Design review of a minibinder against human Arp2/3 complex subunit 3

The target was human actin-related protein 2/3 complex subunit 3, part of the assembly that nucleates branched actin filaments.

Target sequence: PAYHSSLMDPDTKLIGNMALLPIRSQFKGPAPRETKDTDIVDEAIYYFKANVFFKNYEIKNEADRTLIYITLYISECLKKLQKCNSKSQGEKEMYTLGITNFPIPGEPGFPLNAIYAKPANKQEDEVMRAYLQQLRQETGLRLCEKVFDPQNDKPSKWWTCFVKRQFMNKSLSGPGQ

Starting minibinder, 63 residues: MIEKIIRELGLTEDQKILARNVLRLFMEYNSKTRLTREEIEGILSMVFDGEPEVQERVLEYFQ

Modelled complex:
Amino acid sequence: PAYHSSLMDPDTKLIGNMALLPIRSQFKGPAPRETKDTDIVDEAIYYFKANVFFKNYEIKNEADRTLIYITLYISECLKKLQKCNSKSQGEKEMYTLGITNFPIPGEPGFPLNAIYAKPANKQEDEVMRAYLQQLRQETGLRLCEKVFDPQNDKPSKWWTCFVKRQFMNKSLSGPGQ
Amino acid sequence: MIEKIIRELGLTEDQKILARNVLRLFMEYNSKTRLTREEIEGILSMVFDGEPEVQERVLEYFQ
């Protein structure tokens, strides 16, 4: 079975049907500040391997939607990082990828529109877009710390073995895979 | 088969999910190539980062 997020509680705020979870972040954005040592980005990076191969996601609560978003983004990060020749290059690539104008739920090109709700209005659209960018920026930053081998400054082959999932692209599957 | 191994390792429920997926990957990969001890250790270190006791327990299965 899939790993499900442990970070949902009754007071967690939502944006669409995603949990607006606190994060430890230096990037500007609407996420509440997380004071604990572990946040949803840490959870996603640690449990990435449990969920990346599932084609149909089981959603127990709104935190799983946030977890799944980050999980798919990690796959795209790893595709870029496997081609980098240094951690410094990786950091530059992750900065560029994090600020890319990706579709949000409800827009054409978002890969999981069936399980995510679109924003209810323009204000929610702006918050959702900013929150997702904040998540991407933080994820890319933290992945660079995990992926690059400190002895040779190259991407770890152990991380790149999970590269085959795509974010916002359709090369992963056909209907009868 | 995998479930028996998972049960014997004494893992938390969240760790069982990771271990199950890792064991499935190893068994599929080993059917095509044999993994060395170093390769197994590297993958386990990545999967169970920060959990040296879990890494050691899972690694003992592959000895």

The site on the target was rich in aromatic residues. One helical stretch supplied Tyr46, Tyr47, Lys49, Ala50 and Phe53, and another supplied Trp158, Trp159, Cys161 and Phe162. The site also took in the amino-terminal Pro1, Ala2 and Tyr3 and the basic Lys146 and Arg165. All structures and binding effects here, however plausible, were computed rather than measured. The starting design had no reliable placement on the target. Each variant carried replacements in the binder and was compared with its parent, the best design up to that point.

The first variant, Met46→Val in helix 3, scored above the starting design. The binder now took a defined position, with Val46 against target Trp158, Trp159 and Phe162 and its backbone hydrogen-bonded to target Lys49. A short, branched side chain probably fitted this aromatic cluster better than a long, flexible one. This variant became the parent.

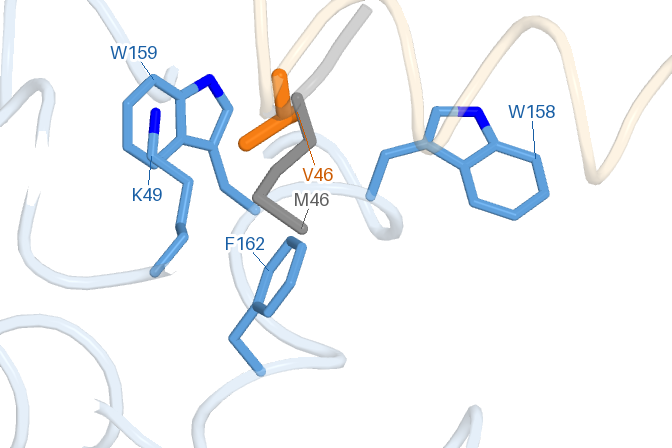
Met46→Val with target Lys49, Trp158, Trp159 and Phe162, the old binder laid onto the new pose, showing the old side chain in gray, the new in orange and target residues in blue. These views use one predicted model apiece and draw its polar contacts as dashes; the discussion ignores those that don't recur across predictions.

Asp14→Arg in helix 2, paired with Ile43→Tyr in helix 3, was slightly disfavored by the calculation. In the parent, Asp14 lay against target Tyr3 and Tyr47, and Ile43 against target Trp158 and Phe167. Both new side chains were larger, and one reversed a charge, but the variant could not be placed reliably, so its contacts offered no explanation. The parent was kept.

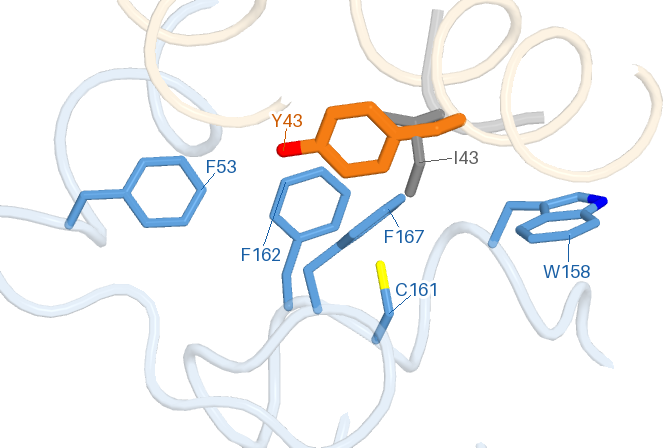
Ile43→Tyr with target Phe53, Trp158, Cys161, Phe162 and Phe167.

The next variant combined Asn21→Val and Leu25→Ile in helix 2 with Glu39→Asp and Gly42→Gln in helix 3, and was far more likely to bind, by the model. Asn21 had hydrogen-bonded to the backbone of target Ala50, whereas Val21 nestled among target Lys49, Ala50, Phe53 and Phe162. Position 25 moved from target Phe53 and Phe167 to Trp158 and Phe162. Asp39 stayed against target Trp158, and Gln42 both rested on that tryptophan and hydrogen-bonded to it, where glycine had only grazed it.

The binder also shifted. Its Ile17 moved from target Tyr3 to Pro1, Arg24 reached target Phe53, and Glu28 formed a salt bridge with target Arg165, while Gln15 lost a hydrogen bond to target Tyr46. A nonpolar residue in a largely nonpolar patch and fuller coverage of the tryptophan were plausible reasons for the gain, though no replacement was isolated. All four were carried forward.

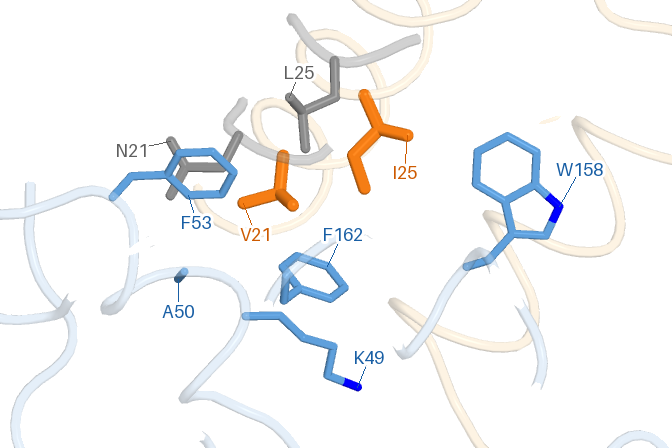
Asn21→Val and Leu25→Ile with target Lys49, Ala50, Phe53, Trp158 and Phe162, the old binder laid onto the new pose.

Ile17→Val, Val21→Glu, Glu28→Leu and Tyr29→Phe, all in helix 2, were together predicted to be very harmful. No dependable binding mode remained. Glutamate at 21 would have put a charge into the patch around target Phe53 and Phe162, and leucine at 28 could not keep the parent's salt bridges to target Lys164 and Arg165. Either might have contributed, and the set was dropped.

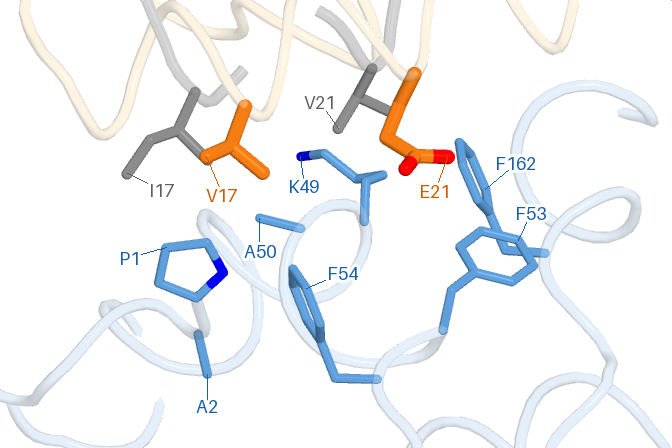
Val21→Glu and Ile17→Val with target Pro1, Ala2, Lys49, Ala50, Phe53, Phe54 and Phe162.

With Ile43→Tyr and Val46→Phe in helix 3, the design scored far below the parent, and its position became uncertain. Both original residues had leaned on target Trp158, and Val46 on target Trp159 too. The new rings were probably too bulky for that space. An aromatic surface does not necessarily have room for aromatic partners.

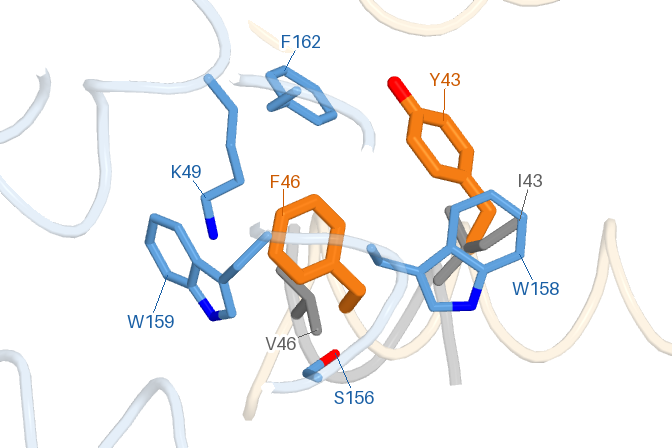
Val46→Phe and Ile43→Tyr with target Lys49, Ser156, Trp158, Trp159 and Phe162.

A variant carrying Tyr29→Phe, Asp39→Met, Val46→Tyr and Val47→Gln was far inferior by the score. It had no settled placement either. In the parent, Tyr29 and Asp39 touched target Trp158, while Val47 in helix 3 only brushed target Tyr46 and Lys49. A large ring at binder position 46 was again a likely cause, although the other replacements could not be cleared.

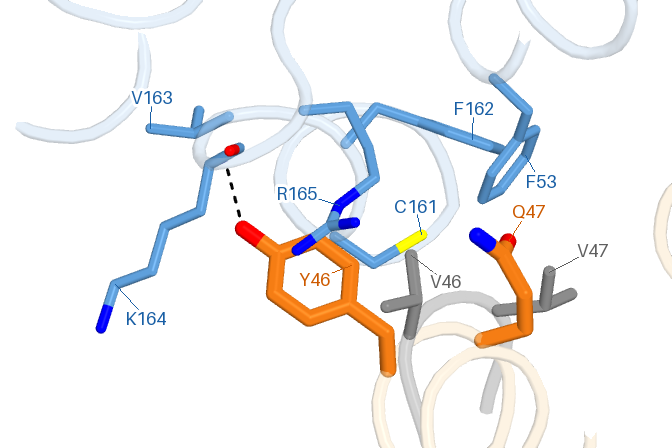
Val46→Tyr and Val47→Gln with target Phe53, Cys161, Phe162, Val163, Lys164 and Arg165, the old binder laid onto the new pose.

Tyr29→Phe alone was predicted to be harmless, scoring about level with the parent. The ring still lay on target Trp158 and Cys161, but the hydrogen bond to target Lys164 went with the hydroxyl, and binder Val21 lost touch with target Phe162. The hydroxyl thus seemed dispensable, which made this replacement an unlikely sole cause of the earlier losses. The parent kept Tyr29.

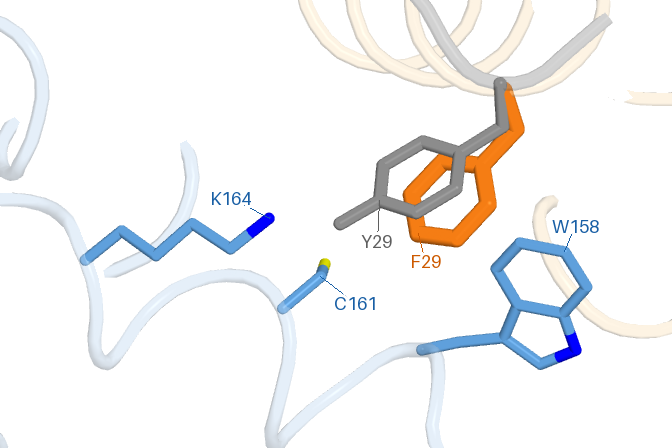
Tyr29→Phe with target Trp158, Cys161 and Lys164.

Arg24→Val and Tyr29→Phe in helix 2, with Phe48→Trp and Asp49→Trp in the loop after helix 3, were disfavored by the calculation. Val24 still met target Phe53, and Trp48 made as little contact with target Tyr46 as phenylalanine had. Trp49 spread over target Ile45, Tyr46, Lys146 and Trp159, but gave up the aspartate's salt bridge to that lysine. Binder Asp14 also left target Tyr3 and Tyr47. The added nonpolar contact apparently did not repay these losses.

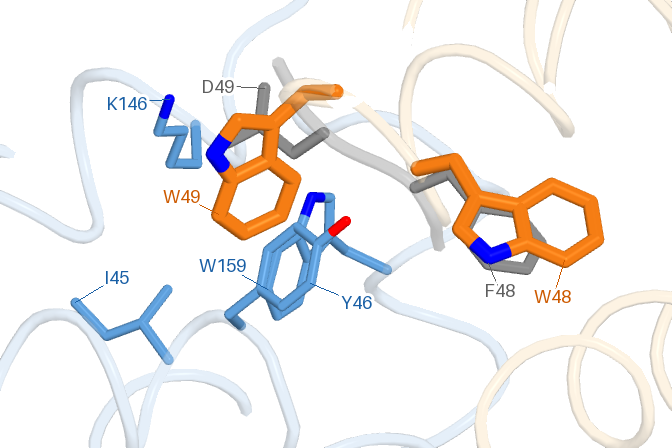
Asp49→Trp and Phe48→Trp with target Ile45, Tyr46, Lys146 and Trp159.

Asp14→Tyr, Tyr29→Arg, Ile43→Met and Val47→Glu made the design much less likely to bind, by the model. Some new contacts looked attractive: Tyr14 lay against target Tyr3, Tyr46, Tyr47 and Ala50, and Glu47 formed a salt bridge with target Lys49. However, Arg29 kept only target Cys161, losing Trp158 and Lys164, and the binder shifted so that its Leu18 left target Tyr46 and Tyr47. Disturbing the established packing may have cost more than the additions gave.

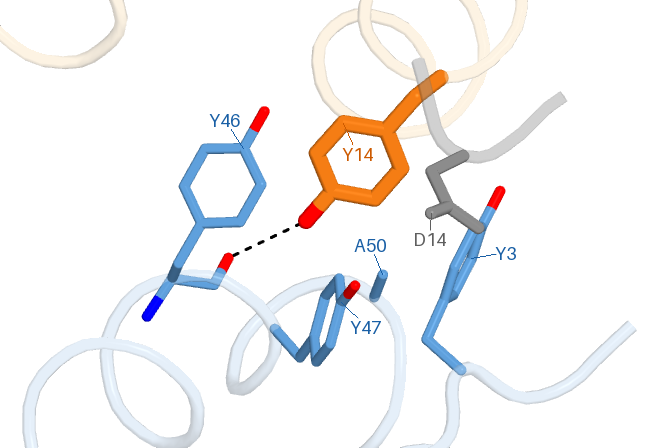
Asp14→Tyr with target Tyr3, Tyr46, Tyr47 and Ala50.

The combination of Asp14→Leu, Ile17→Phe, Arg24→Trp and Asp39→Val scored about the same as the parent. Where Ile17 had met only target Pro1, Phe17 reached target Tyr3, Ala50, Phe53, Phe54, Pro175 and Gly176. Trp24 added target Met168 and Pro175, while Leu14 and Val39 retained the old partners at their positions. Binder Val21, though, lost target Lys49 and Ala50. Gains at the edge may have been offset at the center, and the parent stayed.

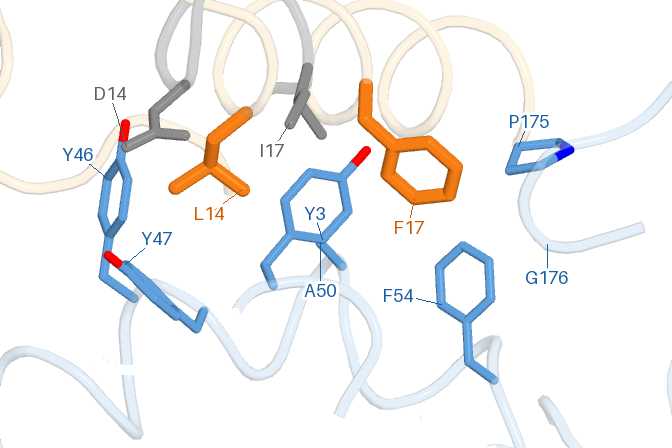
Ile17→Phe and Asp14→Leu with target Tyr3, Tyr46, Tyr47, Ala50, Phe54, Pro175 and Gly176.

Arg24→Phe with Phe48→Tyr was strongly disfavored by the calculation, and gave no trustworthy placement. Arg24 had rested on target Phe53, close to the like charge of target Arg165, and Phe48 had scarcely met the target. These contacts did not explain the loss, especially as an aromatic residue at 24 had just been tolerated.

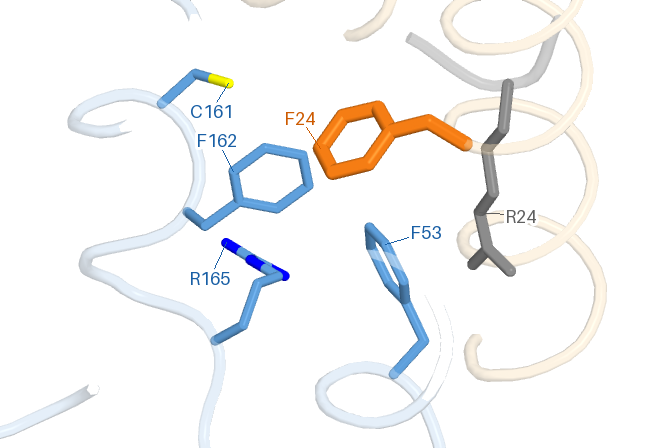
Arg24→Phe with target Phe53, Cys161, Phe162 and Arg165.

Val21→Ile, Gln42→Val, Ile43→Met and Asp49→Met together scored far below the parent. The binder's position was again unresolved. The new side chains could make neither the hydrogen bond from Gln42 to target Trp158 nor the salt bridge from Asp49 to target Lys146, and isoleucine may have crowded the space that Val21 filled. These possible costs could not be separated.

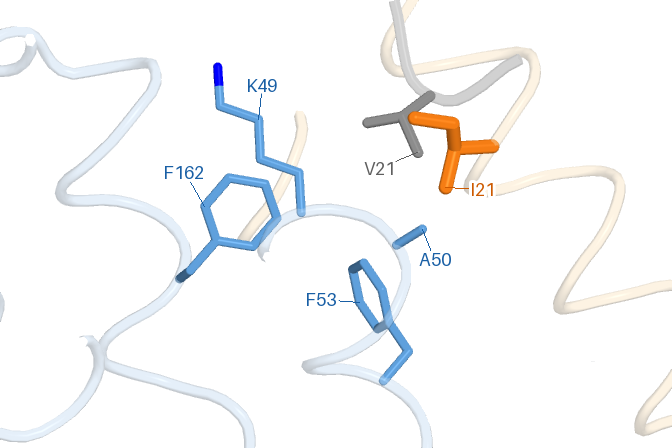
Val21→Ile with target Lys49, Ala50, Phe53 and Phe162.

Pairing Ile25→Arg with Val46→Met was predicted to be very harmful. Both original residues had lain on the aromatic cluster around target Trp158. The binder now sat differently, with Met46 on target Phe53 and Phe54 and Arg25 beside the like charge of target Lys49. A charged residue and a longer one probably could not be accommodated in the original nonpolar core.

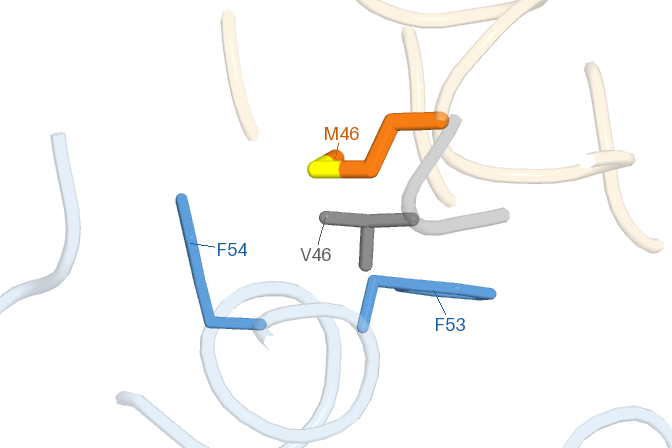
Val46→Met with target Phe53 and Phe54, the old binder laid onto the new pose.

Asp14→Glu with Val46→Met was far inferior to the parent by the score. Glu14 kept target Tyr3 and Tyr47, and Met46 lay on target Lys49, Trp158, Trp159 and Phe162, but binder Val21 lost target Ala50 and Phe53. The longer methionine may have pushed helix 2 from its seat. That reading agreed with the first variant, although an effect of Glu14 was not excluded.

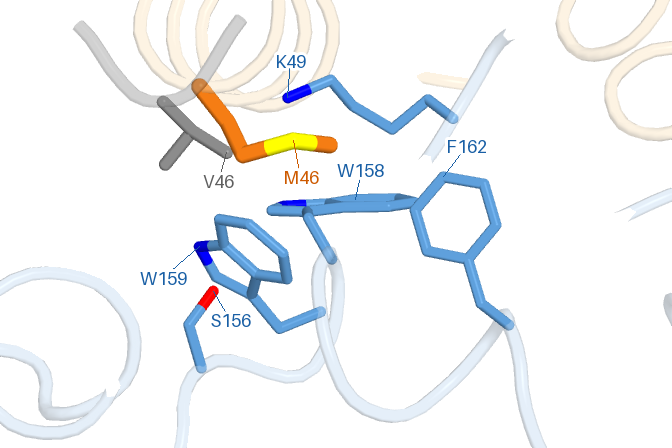
Val46→Met with target Lys49, Ser156, Trp158, Trp159 and Phe162.

Ile17→Met with Arg24→Trp, both in helix 2, was predicted to be helpful. Position 17 exchanged target Pro1 for Ala2, Tyr3 and Ala50, so the flexible methionine spanned the target's amino terminus and a neighboring helix. Trp24 kept target Phe53 and lay against target Arg165, removing a close pairing of positive charges. Binder Ile25 gained target Cys161, while Glu28 lost its salt bridge to target Arg165. Both replacements passed into the new parent.

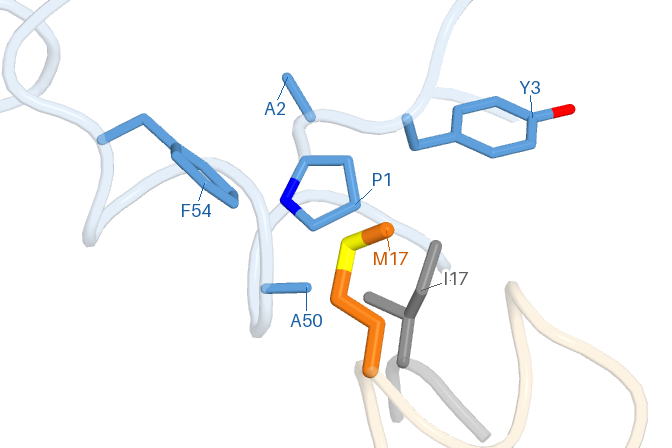
Ile17→Met with target Pro1, Ala2, Tyr3, Ala50 and Phe54.

The reversal Trp24→Arg was about equal to this parent by the score. Arginine still touched target Phe53 and again sat near target Arg165, but binder Glu28 formed salt bridges with target Lys164 and Arg165, perhaps balancing the repulsion. Since the advantage survived without tryptophan, Met17 was probably the main source of the preceding gain. The parent retained Trp24.

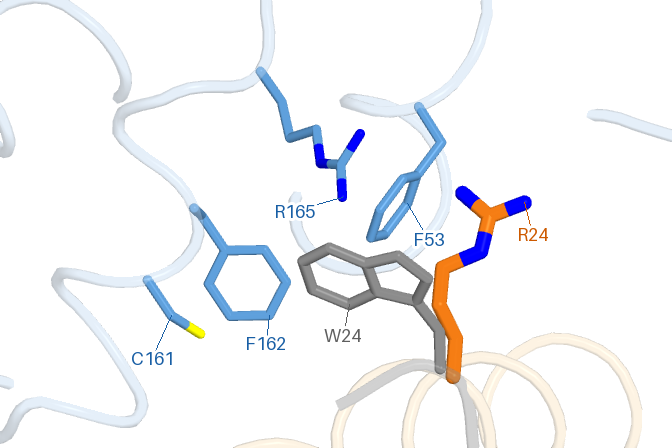
Trp24→Arg with target Phe53, Cys161, Phe162 and Arg165.

With Trp24→Val, Glu28→Gln, Asp39→Leu and Phe48→Ile, the design was far less likely to bind, by the model. It adopted a different arrangement, in which neither Val24 nor Gln28 had a consistent partner, Leu39 only skimmed target Phe53, and Ile48 lay on target Trp158. Losing the large side chain over target Phe53 and Arg165 may have contributed, but the rearrangement could not be traced to one replacement.

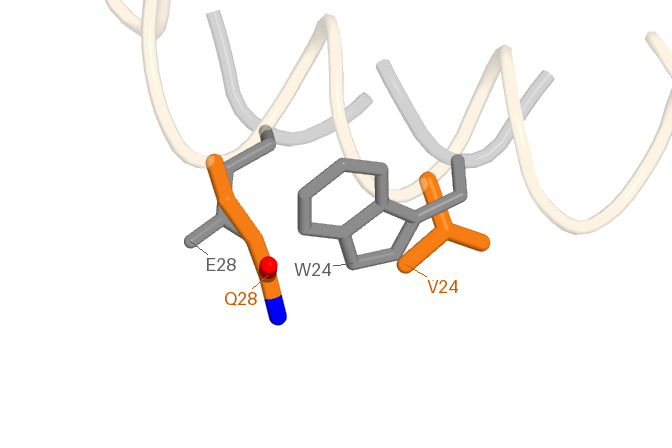
Trp24→Val and Glu28→Gln, the old binder laid onto the new pose, with no target residues drawn.

The single loop replacement Asp49→Gln scored below the parent. Glutamine still touched target Lys146 and hydrogen-bonded to it, but the salt bridge was gone. A neutral polar group thus seemed an incomplete substitute for the negative charge, consistent with the losses in the variants that carried tryptophan or methionine here. Asp49 was kept.

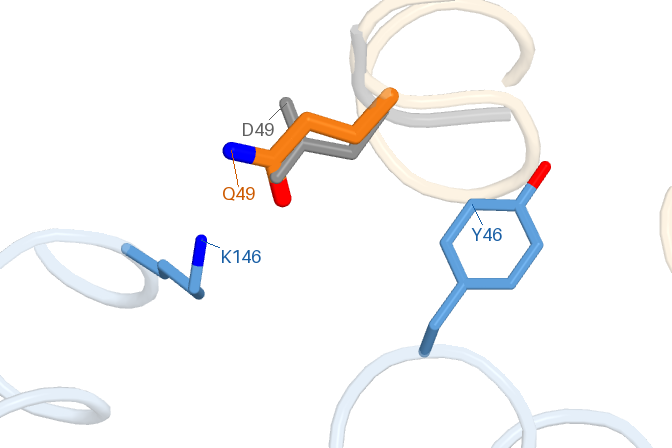
Asp49→Gln with target Tyr46 and Lys146.

The best design overall carried Ile17→Met, Asn21→Val, Arg24→Trp, Leu25→Ile, Glu39→Asp, Gly42→Gln and Met46→Val. It scored far above the starting design, and its interface was predicted with confidence.

Final sequence: MIEKIIRELGLTEDQKMLARVVLWIFMEYNSKTRLTREDIEQILSVVFDGEPEVQERVLEYFQ

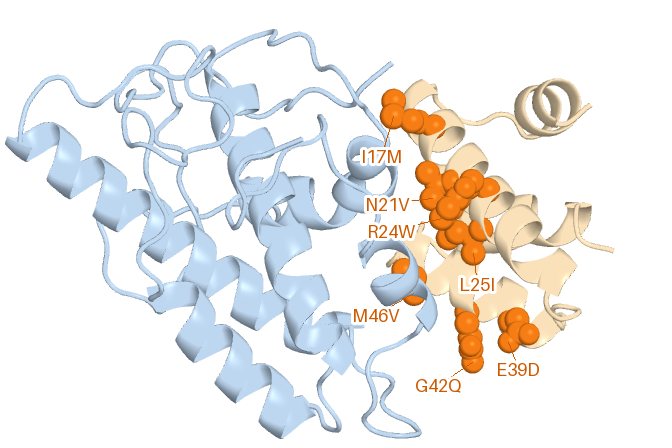
The whole final complex, with the target in pale blue, the binder in pale orange and the side chains that differ from the start as orange spheres.

For this target, the predictions favored compact nonpolar side chains at the center of the interface. Binder Val46, against target Trp158 and Trp159, had the most direct support. Val21, among target Lys49, Ala50, Phe53 and Phe162, and Ile25, on target Trp158 and Cys161, were supported as part of a group. Binder Tyr29, Asp39, Ile43 and the hydrogen-bonding Gln42 completed the cover over target Trp158, and phenylalanine served about as well at 29.

Toward the edges, the predictions favored a negative charge at binder position 49 facing target Lys146, and methionine at 17 reaching the target's amino terminus. Binder Asp14 and Leu18 lay on the nearby target tyrosines, and either tryptophan or arginine at 24 could cover target Phe53. The calculations argued most clearly against methionine at binder position 46 and against neutralizing Asp49. On the weaker evidence of combined replacements, they also argued against aromatic rings at 43 or 46 and charges at 21 or 25. Larger side chains that gained contacts while displacing binder Leu18 or Val21 brought no predicted benefit.